# Redesigning a minibinder for the acetolactate synthase small subunit

Our target is the acetolactate synthase small subunit from Spirochaetia.

Target sequence: MKHILKILVNNHPGVMSHVSGLFTRRSYNIDSIAVGVTVNPEISSMVIVVKGDEATVDQVKRQLLKLPDVLEVEDLAYHDCVSRELVLLVVKLTETTRTEILSVCEVFEAKIADLTHSSLTIEYSGNSRKVNAIVEIMSKYGIEEIVRTGQIAIRYRSVGS

Starting binder sequence: GRRRGPIRRAKLSKRLSDDGYSLDQSVIVEDADGNRRSSSEHLDLTDDPAAEILAAIRRFLALRDEAIAAQQ

The predicted pose of the binder on its target:
């Protein structure tokens, strides 16, 4: 089971090292880490996707809270969230695949960032299901390069009204 | 009628839902006289959305290719 942890940290030079070191030392299974500053430039948010059972994730949360620069830890797996990942893909183009690849881009509403005779560079942002789907489809044509941010997420603010 | 004008344009309208659980596709074909024909599909996506989406795209591309060939 995947858990999405949202972590608020003090924006100090060593904080990434401390957080990643905790995960490395304890061999936690991390799918992704995404980091960015908040509206407060002294505070960053980290979104960490972890594979594990509830006991393992609970241990991760407790260990994170022991770090002096960690201010908050929230497990978003139990909440309705807006989640997104940005991916940049370089997909191989041929004359026989061009139309089909462009149709995939239209279905997903992916943006074309660059085009050559033999390649298409695509920008796509979506939830995990949609990102995984477009990456899987494009892999059939040949992905020359892929860069992914990892998932970020935030709770819905709407409360049933 | 007994003869359709040459295809002037074909427009494919596609929408994957925000959550990724449904796909709506349509094709609108317009001949030189401004007559329009449409075909559409709504698909509820299940366990393998990548394969289902690609299959749907291929069906609509085949429909477009058939429409283009028919004007010749």
């Amino acid at each position: 089971m995947k858990h999405i942890l949202k972590i608020l940290v003090n924006n100090h030079p060593g904080v990434m090292s401390h957080v990643s070191g905790l995960f490395t030392r304890r061999s936690y299974n991390i799918d992704s880490i995404a980091v960015g500053v908040t509206v407060n430039p002294e505070i960053s948010s980290m979104v960490i996707v972890v594979k594990g059972d509830e006991a393992t994730v609970d241990q991760v949360k407790r260990q994170l809270l022991k770090l002096p620069d960690v201010l908050e830890v929230e497990d978003l797996a139990y909440h309705d969230c807006v989640s997104r990942e940005l991916v940049l893909l370089v997909v191989k183009l041929t004359e026989t695949t061009r139309t089909e690849i462009l149709s995939v881009c239209e279905v997903f509403e992916a943006k074309i960032a660059d085009l050559t005779h033999s390649s298409l560079t695509i920008e796509y942002s979506g939830n995990s299901r949609k990102v995984n789907a477009i990456v899987e489809i494009m892999s059939k044509y040949g992905i020359e390069e892929i860069v992914r941010t990892g998932q970020i997420a935030i709770r819905y603010r709407s409360v049933g009204s | 009628g007994r003869r359709r004008g040459p295809i002037r344009r074909a427009k494919l309208s596609k929408r994957l839902s925000d959550d990724g659980y449904s796909l709506d596709q349509s094709v609108i074909v317009e001949d030189a006289d401004g007559n329009r024909r449409s075909s559409s599909e709504h698909l509820d996506l299940t366990d393998d959305p990548a394969a289902e989406i690609l299959a749907a795209i291929r069906r609509f591309l085949a429909l477009r290719d058939e429409a283009i060939a028919a004007q010749q």

Every structure here is computed, and every effect on binding is a judgment drawn from the predicted interface, not a measurement.

## 1. T46S

We begin in a binder loop with T46S. The threonine makes a backbone hydrogen bond to the target's R129.

The substitution is expected to make little difference. Serine keeps the bond, and a contact made through the backbone probably has no need of threonine's methyl group. The starting design remains the running best.

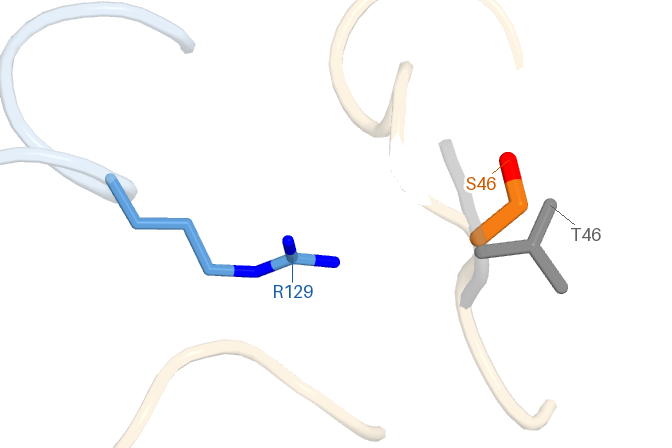
T46S beside the target's R129, with the old side chain in gray, the new one in orange and target residues in blue. Dashes in these pictures mark polar contacts in a single prediction; only those that persist from model to model count as bonds in the text.

## 2. D48N and I53Y

This candidate pairs D48N with I53Y. The binder's loop residue D48 sits near a like charge, the target's E136, while I53, on the first helix, rests against the target's F108 and I137.

Together they are expected to hurt badly, and no reliable bound arrangement emerges. A large, polar-tipped tyrosine may fit that hydrophobic patch poorly, but we cannot separate the two substitutions.

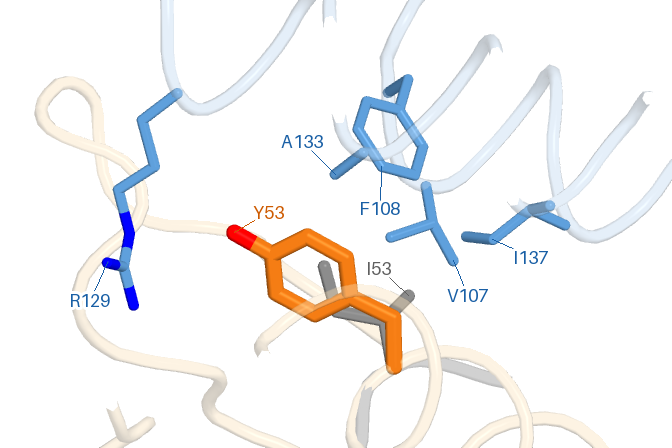
I53Y with the target's V107, F108, R129, A133 and I137.

## 3. G20L and D48N

Now D48N comes with G20L. The binder's D48 is again the acid near target E136, and its loop residue G20 hydrogen-bonds through the backbone to target R129.

We expect this pair to hurt. L20 makes no lasting contact, and N48 only grazes E136. The binder also loses D19's backbone bond to target N127 and L54's packing on target I137. Glycine may allow a loop shape that leucine resists, though either substitution could be responsible.

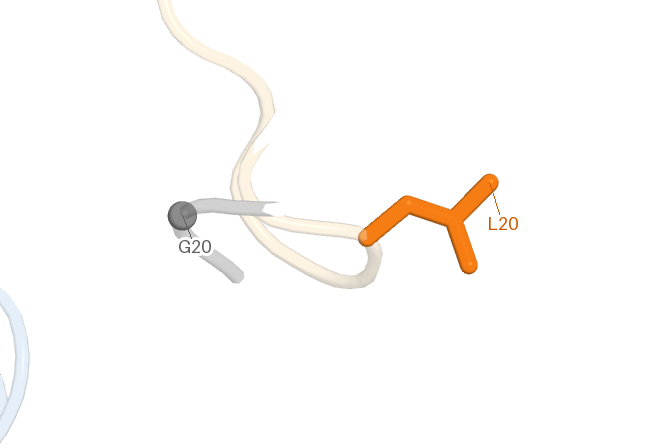
G20L, with the old binder laid onto the new pose and no target residue near enough to draw.

## 4. L45M

Next is L45M, at a binder loop position that just brushes the target's R129.

The prediction is that it hurts. Yet M45 gains a backbone hydrogen bond to R129, and the binder's R15 forms a salt bridge with target E109. Against that, binder L54 comes off target I137. The contacts give no clear explanation, so notice that added bonds need not mean a better design.

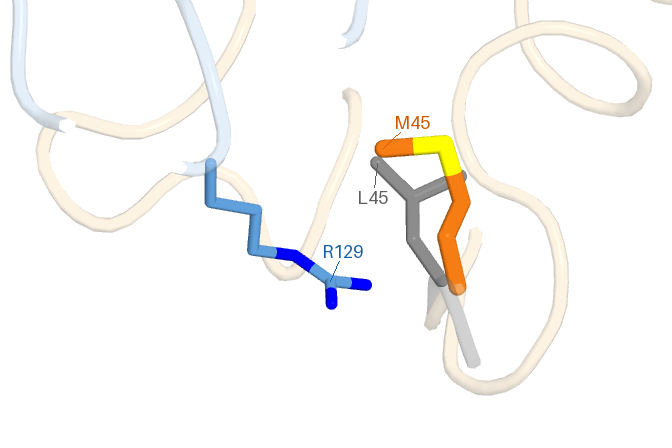
L45M next to the target's R129.

## 5. D48K

What happens with D48K alone? The binder's aspartate lies close to the target's E136, and this substitution reverses its charge.

It is expected to hurt severely, leaving no dependable pose. Charge pairing would have suggested the opposite. Perhaps the aspartate, just ahead of the first helix, helps stabilize the start of that helix, as aspartates often do. That would fit the asparagine candidates too, but it is an inference.

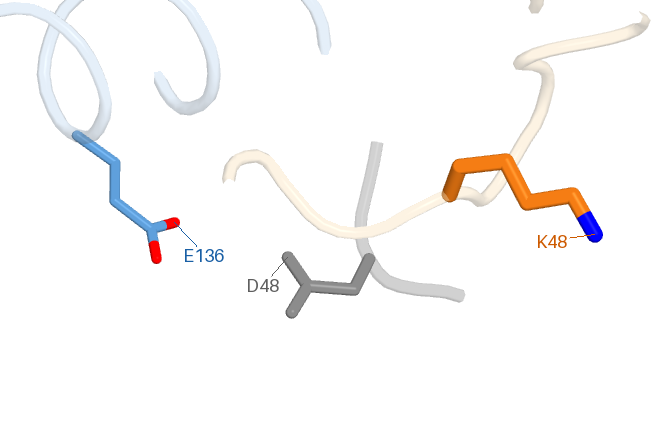
D48K near the target's E136.

## 6. L12I and P49M

Here we have L12I and P49M. On the binder's first strand, L12 makes only glancing contact with target E106. On its first helix, P49 lies against target R129.

This combination is expected to help, and it becomes the running best. I12 has no persistent contact, while M49 reaches both R129 and A133 of the target. Binder D47 gains a salt bridge to R129, although K14 loses its hydrogen bond to target S103 and L54 leaves target I137. Methionine's longer nonpolar reach is a plausible reason, but neither substitution is tested alone.

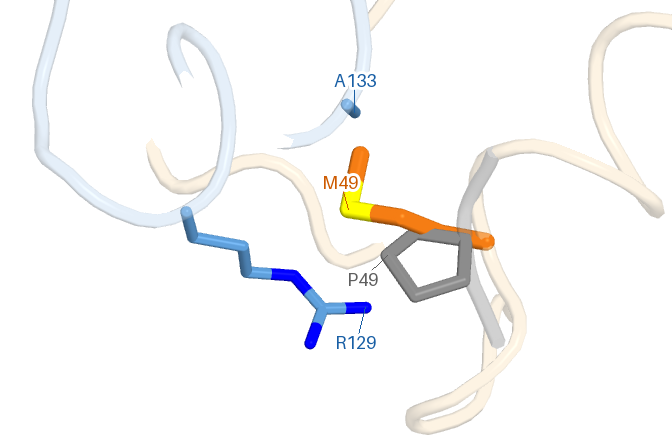
P49M with the target's R129 and A133.

## 7. L16M and D18R

On that new background come L16M and D18R. The binder's L16, on the first strand, nestles against target V107, F108 and K130. In the loop that follows, D18 makes a backbone hydrogen bond to K130.

The pair is expected to hurt a great deal, and the binder finds no convincing placement. Methionine may fit the patch less well, or arginine may be unwelcome near a lysine.

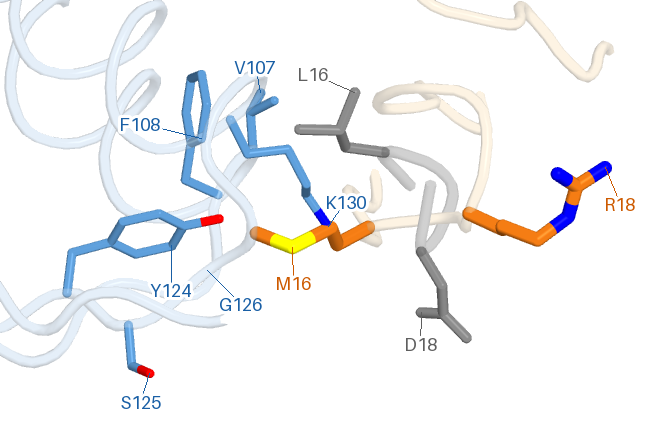
L16M and D18R laid onto the earlier design's pose, with target residues including V107, F108 and K130.

## 8. L16F and D18E

Stay with those binder positions for L16F and D18E. Again, the leucine covers target V107, F108 and K130, and the aspartate bonds to K130 through the backbone.

These substitutions are expected to hurt. F16 touches the same residues, while E18 makes its backbone bond to target N127 instead. The bulkier ring may nudge the loop, though this candidate alone cannot establish that.

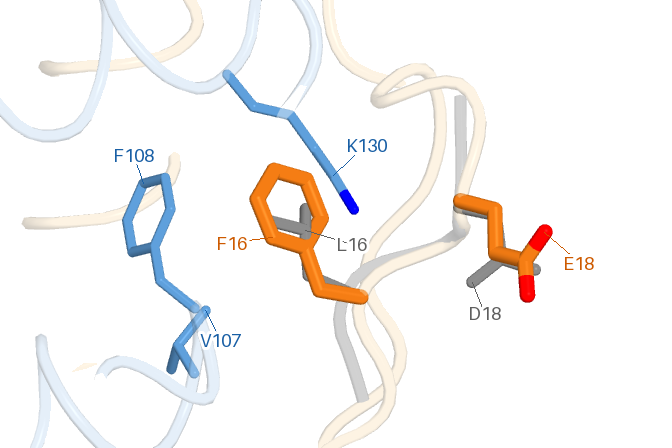
L16F and D18E with the target's V107, F108 and K130.

## 9. M49S

M49S takes us back to the binder's first helix, where methionine lies across target R129 and A133.

Here the expectation is that it hurts greatly. Serine holds no steady contact with the target. Both proline and methionine offer nonpolar surface to the stalk of R129, and serine is probably too small and polar to do so. We keep M49.

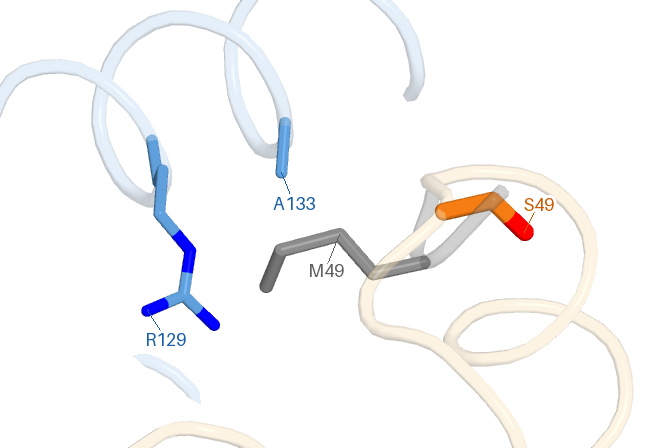
M49S beside the target's R129 and A133.

## 10. G20W and R58E

Consider G20W together with R58E. The binder's G20 supplies a backbone bond to target R129, and R58, on the first helix, both contacts target E100 and forms a salt bridge with it.

This candidate is expected to hurt heavily, with no trustworthy pose to inspect. Tryptophan could distort the glycine loop, and glutamate would face a like charge. Either might be enough.

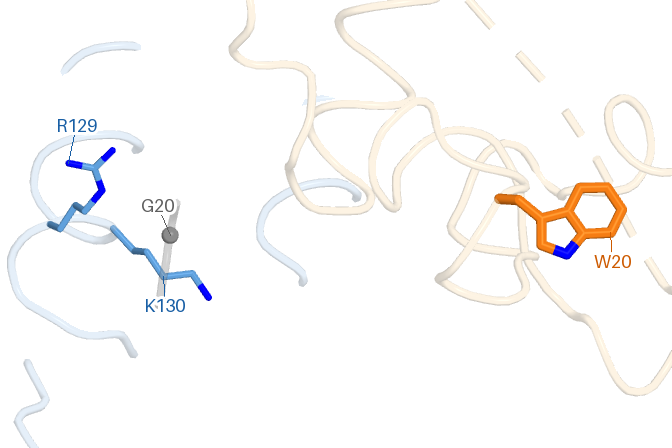
G20W laid onto the earlier design's pose, near the target's R129 and K130.

## 11. D18E

Now we take D18E by itself, at the binder loop position that makes a backbone bond to target K130.

No real change is expected, so the running best stands. E18 preserves both the bond and the negative charge. Looking back, this points to L16F as the likelier source of the loss in candidate 8.

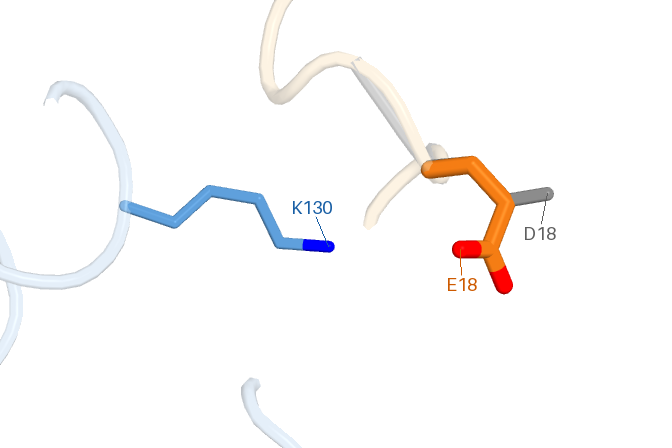
D18E next to the target's K130.

## 12. L16I

L16I swaps a residue for its isomer, where the binder's first strand meets target V107, F108 and K130.

The swap is expected to hurt sharply. I16 still touches all of them, but binder K14 loses its salt bridge to target E106, and binder D18 gains a backbone bond to target N127. Branching closer to the backbone may shift the strand. Taken with the methionine and phenylalanine candidates, this suggests that leucine's particular shape matters.

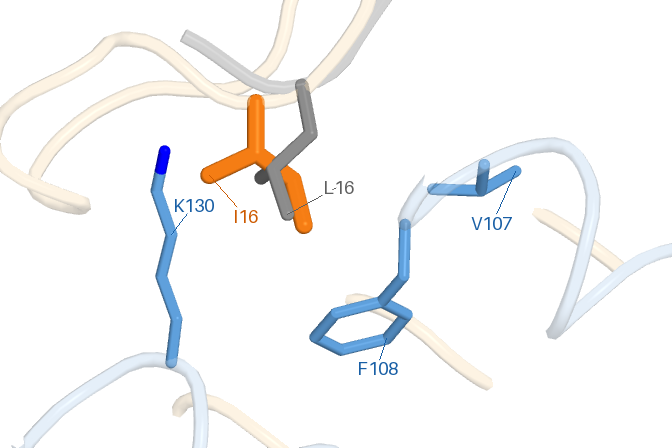
L16I against the target's V107, F108 and K130.

## 13. K14Y

Along the same binder strand is K14Y. The lysine lies against target S103 and V107 and forms a salt bridge with E106.

Tyrosine is expected to help, and this candidate takes over as the running best. Y14 hydrogen-bonds to S103 and packs against E106 and V107. A broad ring with a polar tip seems to suit this partly polar helix surface well enough to outweigh the lost salt bridge.

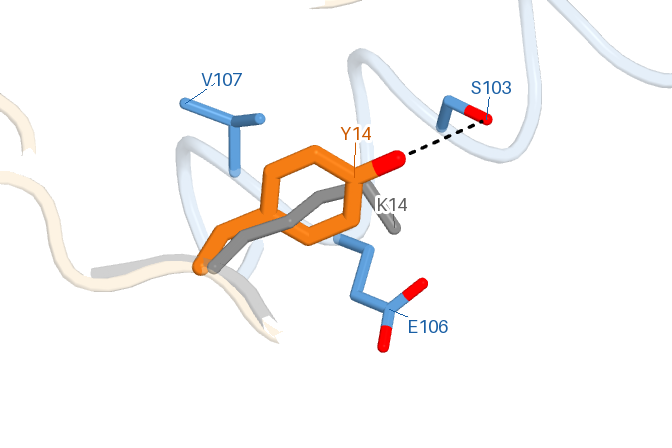
K14Y with the target's S103, E106 and V107.

## 14. S13V and R36F

We turn to S13V and R36F, on the binder's first and third strands. Neither original residue stays in contact with the target.

The two are expected to hurt badly, and the complex has no reliable pose. Interface contacts cannot explain this. Replacing polar residues with hydrophobic ones may disturb the binder's own fold.

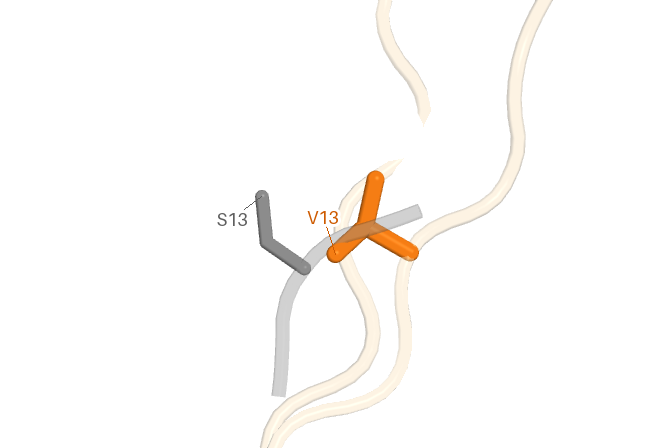
S13V laid onto the earlier design's pose, with no target residue close enough to draw.

## 15. T46S and E52D

This candidate combines T46S with E52D. Binder T46 has its backbone bond to target R129, while E52, on the first helix, has no regular target partner.

We expect the pair neither to help nor to hurt, and it is not kept. S46 retains the bond and D52 makes no steady contact. Binder M49 now also reaches target F108, without evident benefit.

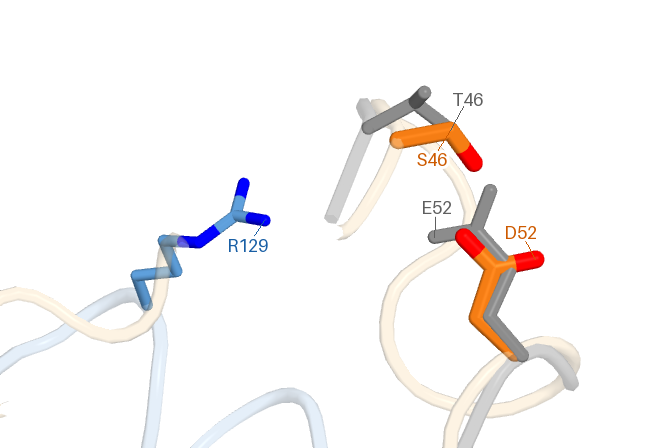
T46S and E52D, with the target's R129.

## 16. N35R and T46S

Here N35R accompanies T46S. The binder's N35, on the third strand, has no lasting target contact, and T46 bonds through the backbone to target R129.

Predicted binding is about the same, and the running best is unchanged. R35 finds no steady partner, S46 keeps its bond, and binder L45 adds a backbone bond to R129. That addition apparently counts for little.

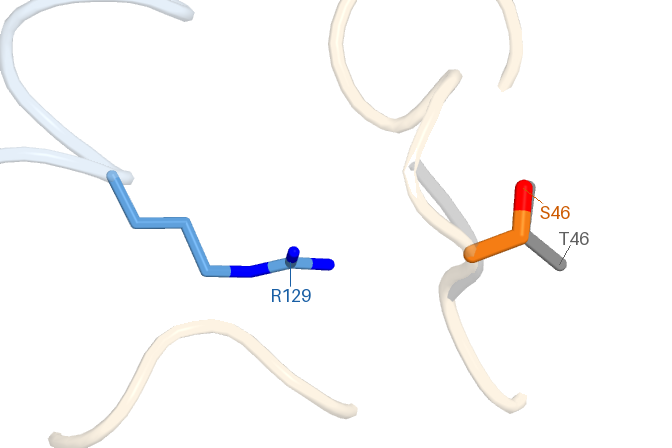
T46S near the target's R129, in the candidate that also has N35R.

## 17. T46S

We revisit T46S alone, now with I12, Y14 and M49 in the binder. The threonine still makes its backbone bond to target R129.

Once more, the expected effect is negligible, and we stay with the running best. The bond survives, which suggests that either small hydroxyl side chain will serve.

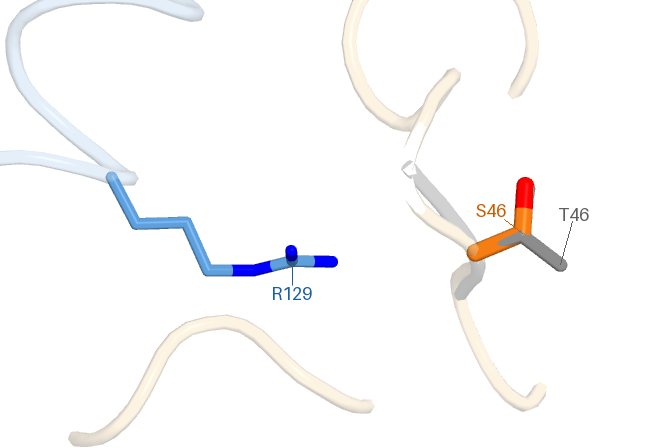
T46S alongside the target's R129.

## 18. Q25V and T46S

Now Q25V joins T46S. Q25 sits on the binder's second strand with no steady target contact, and T46 makes the familiar backbone bond to target R129.

This pair is expected to help, and both substitutions enter the running best. V25 makes no steady contact either, and S46 keeps its bond. Elsewhere in the binder, Y14 trades its hydrogen bond with target S103 for packing, L45 gains a backbone bond to R129, and I53 reaches target V107.

Since T46S alone is neutral, Q25V appears to make the difference, possibly in concert with it. Valine favors strands and may steady the binder's fold, an indirect effect the contacts cannot confirm.

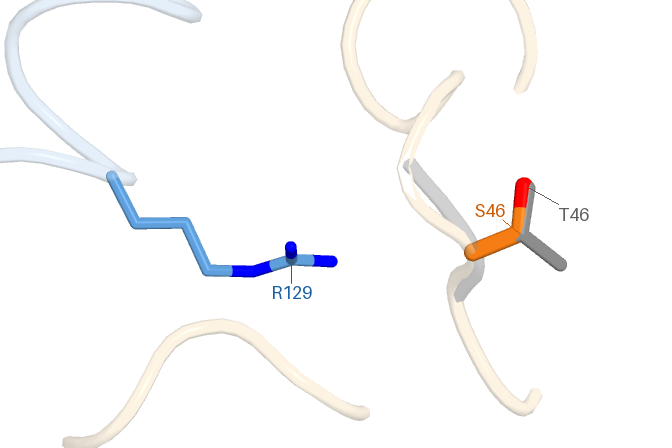
T46S beside the target's R129, in the candidate that also has Q25V.

## What this target wants

The overall best is candidate 18. It carries L12I, K14Y, Q25V, T46S and P49M, has a confidently modelled interface, and is predicted to bind far better than the starting design.

Final binder sequence: GRRRGPIRRAKISYRLSDDGYSLDVSVIVEDADGNRRSSSEHLDLSDDMAAEILAAIRRFLALRDEAIAAQQ

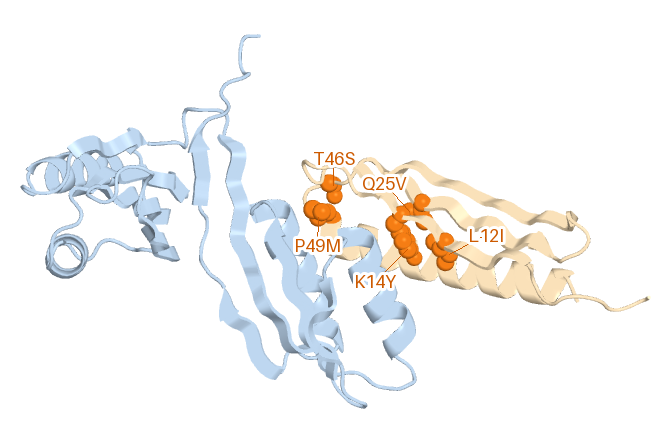
The whole final complex, with the target in pale blue, the binder in pale orange and side chains that differ from the start as orange spheres.

The predictions favor nonpolar coverage of the target's helices around V107, F108, A133 and I137. On the binder's first strand, that means tyrosine at 14 and, specifically, leucine at 16. On its first helix, it means a nonpolar side chain such as methionine at 49, with I53 nearby. Binder A50, L54, I57 and L61 extend this face, although they are never varied.

Around target N127, R129 and K130, the modelled grip comes largely from backbone bonds made by binder residues 17 to 20, 45 and 46. Aspartate or glutamate serves at 18, and threonine or serine at 46, while glycine is the safer choice at 20 and leucine at 45. Binder D47 and R58 supply salt bridges to target R129 and E100, respectively. Away from the interface, valine is favored at binder position 25.

The predictions argue against reshaping binder L16, shrinking M49 to serine, or reversing the charge of D48 just because it lies near target E136. Large residues at binder positions 20 and 53, an acid at 58, and hydrophobic replacements at 13 and 36 also call for caution, though each is seen only alongside another substitution.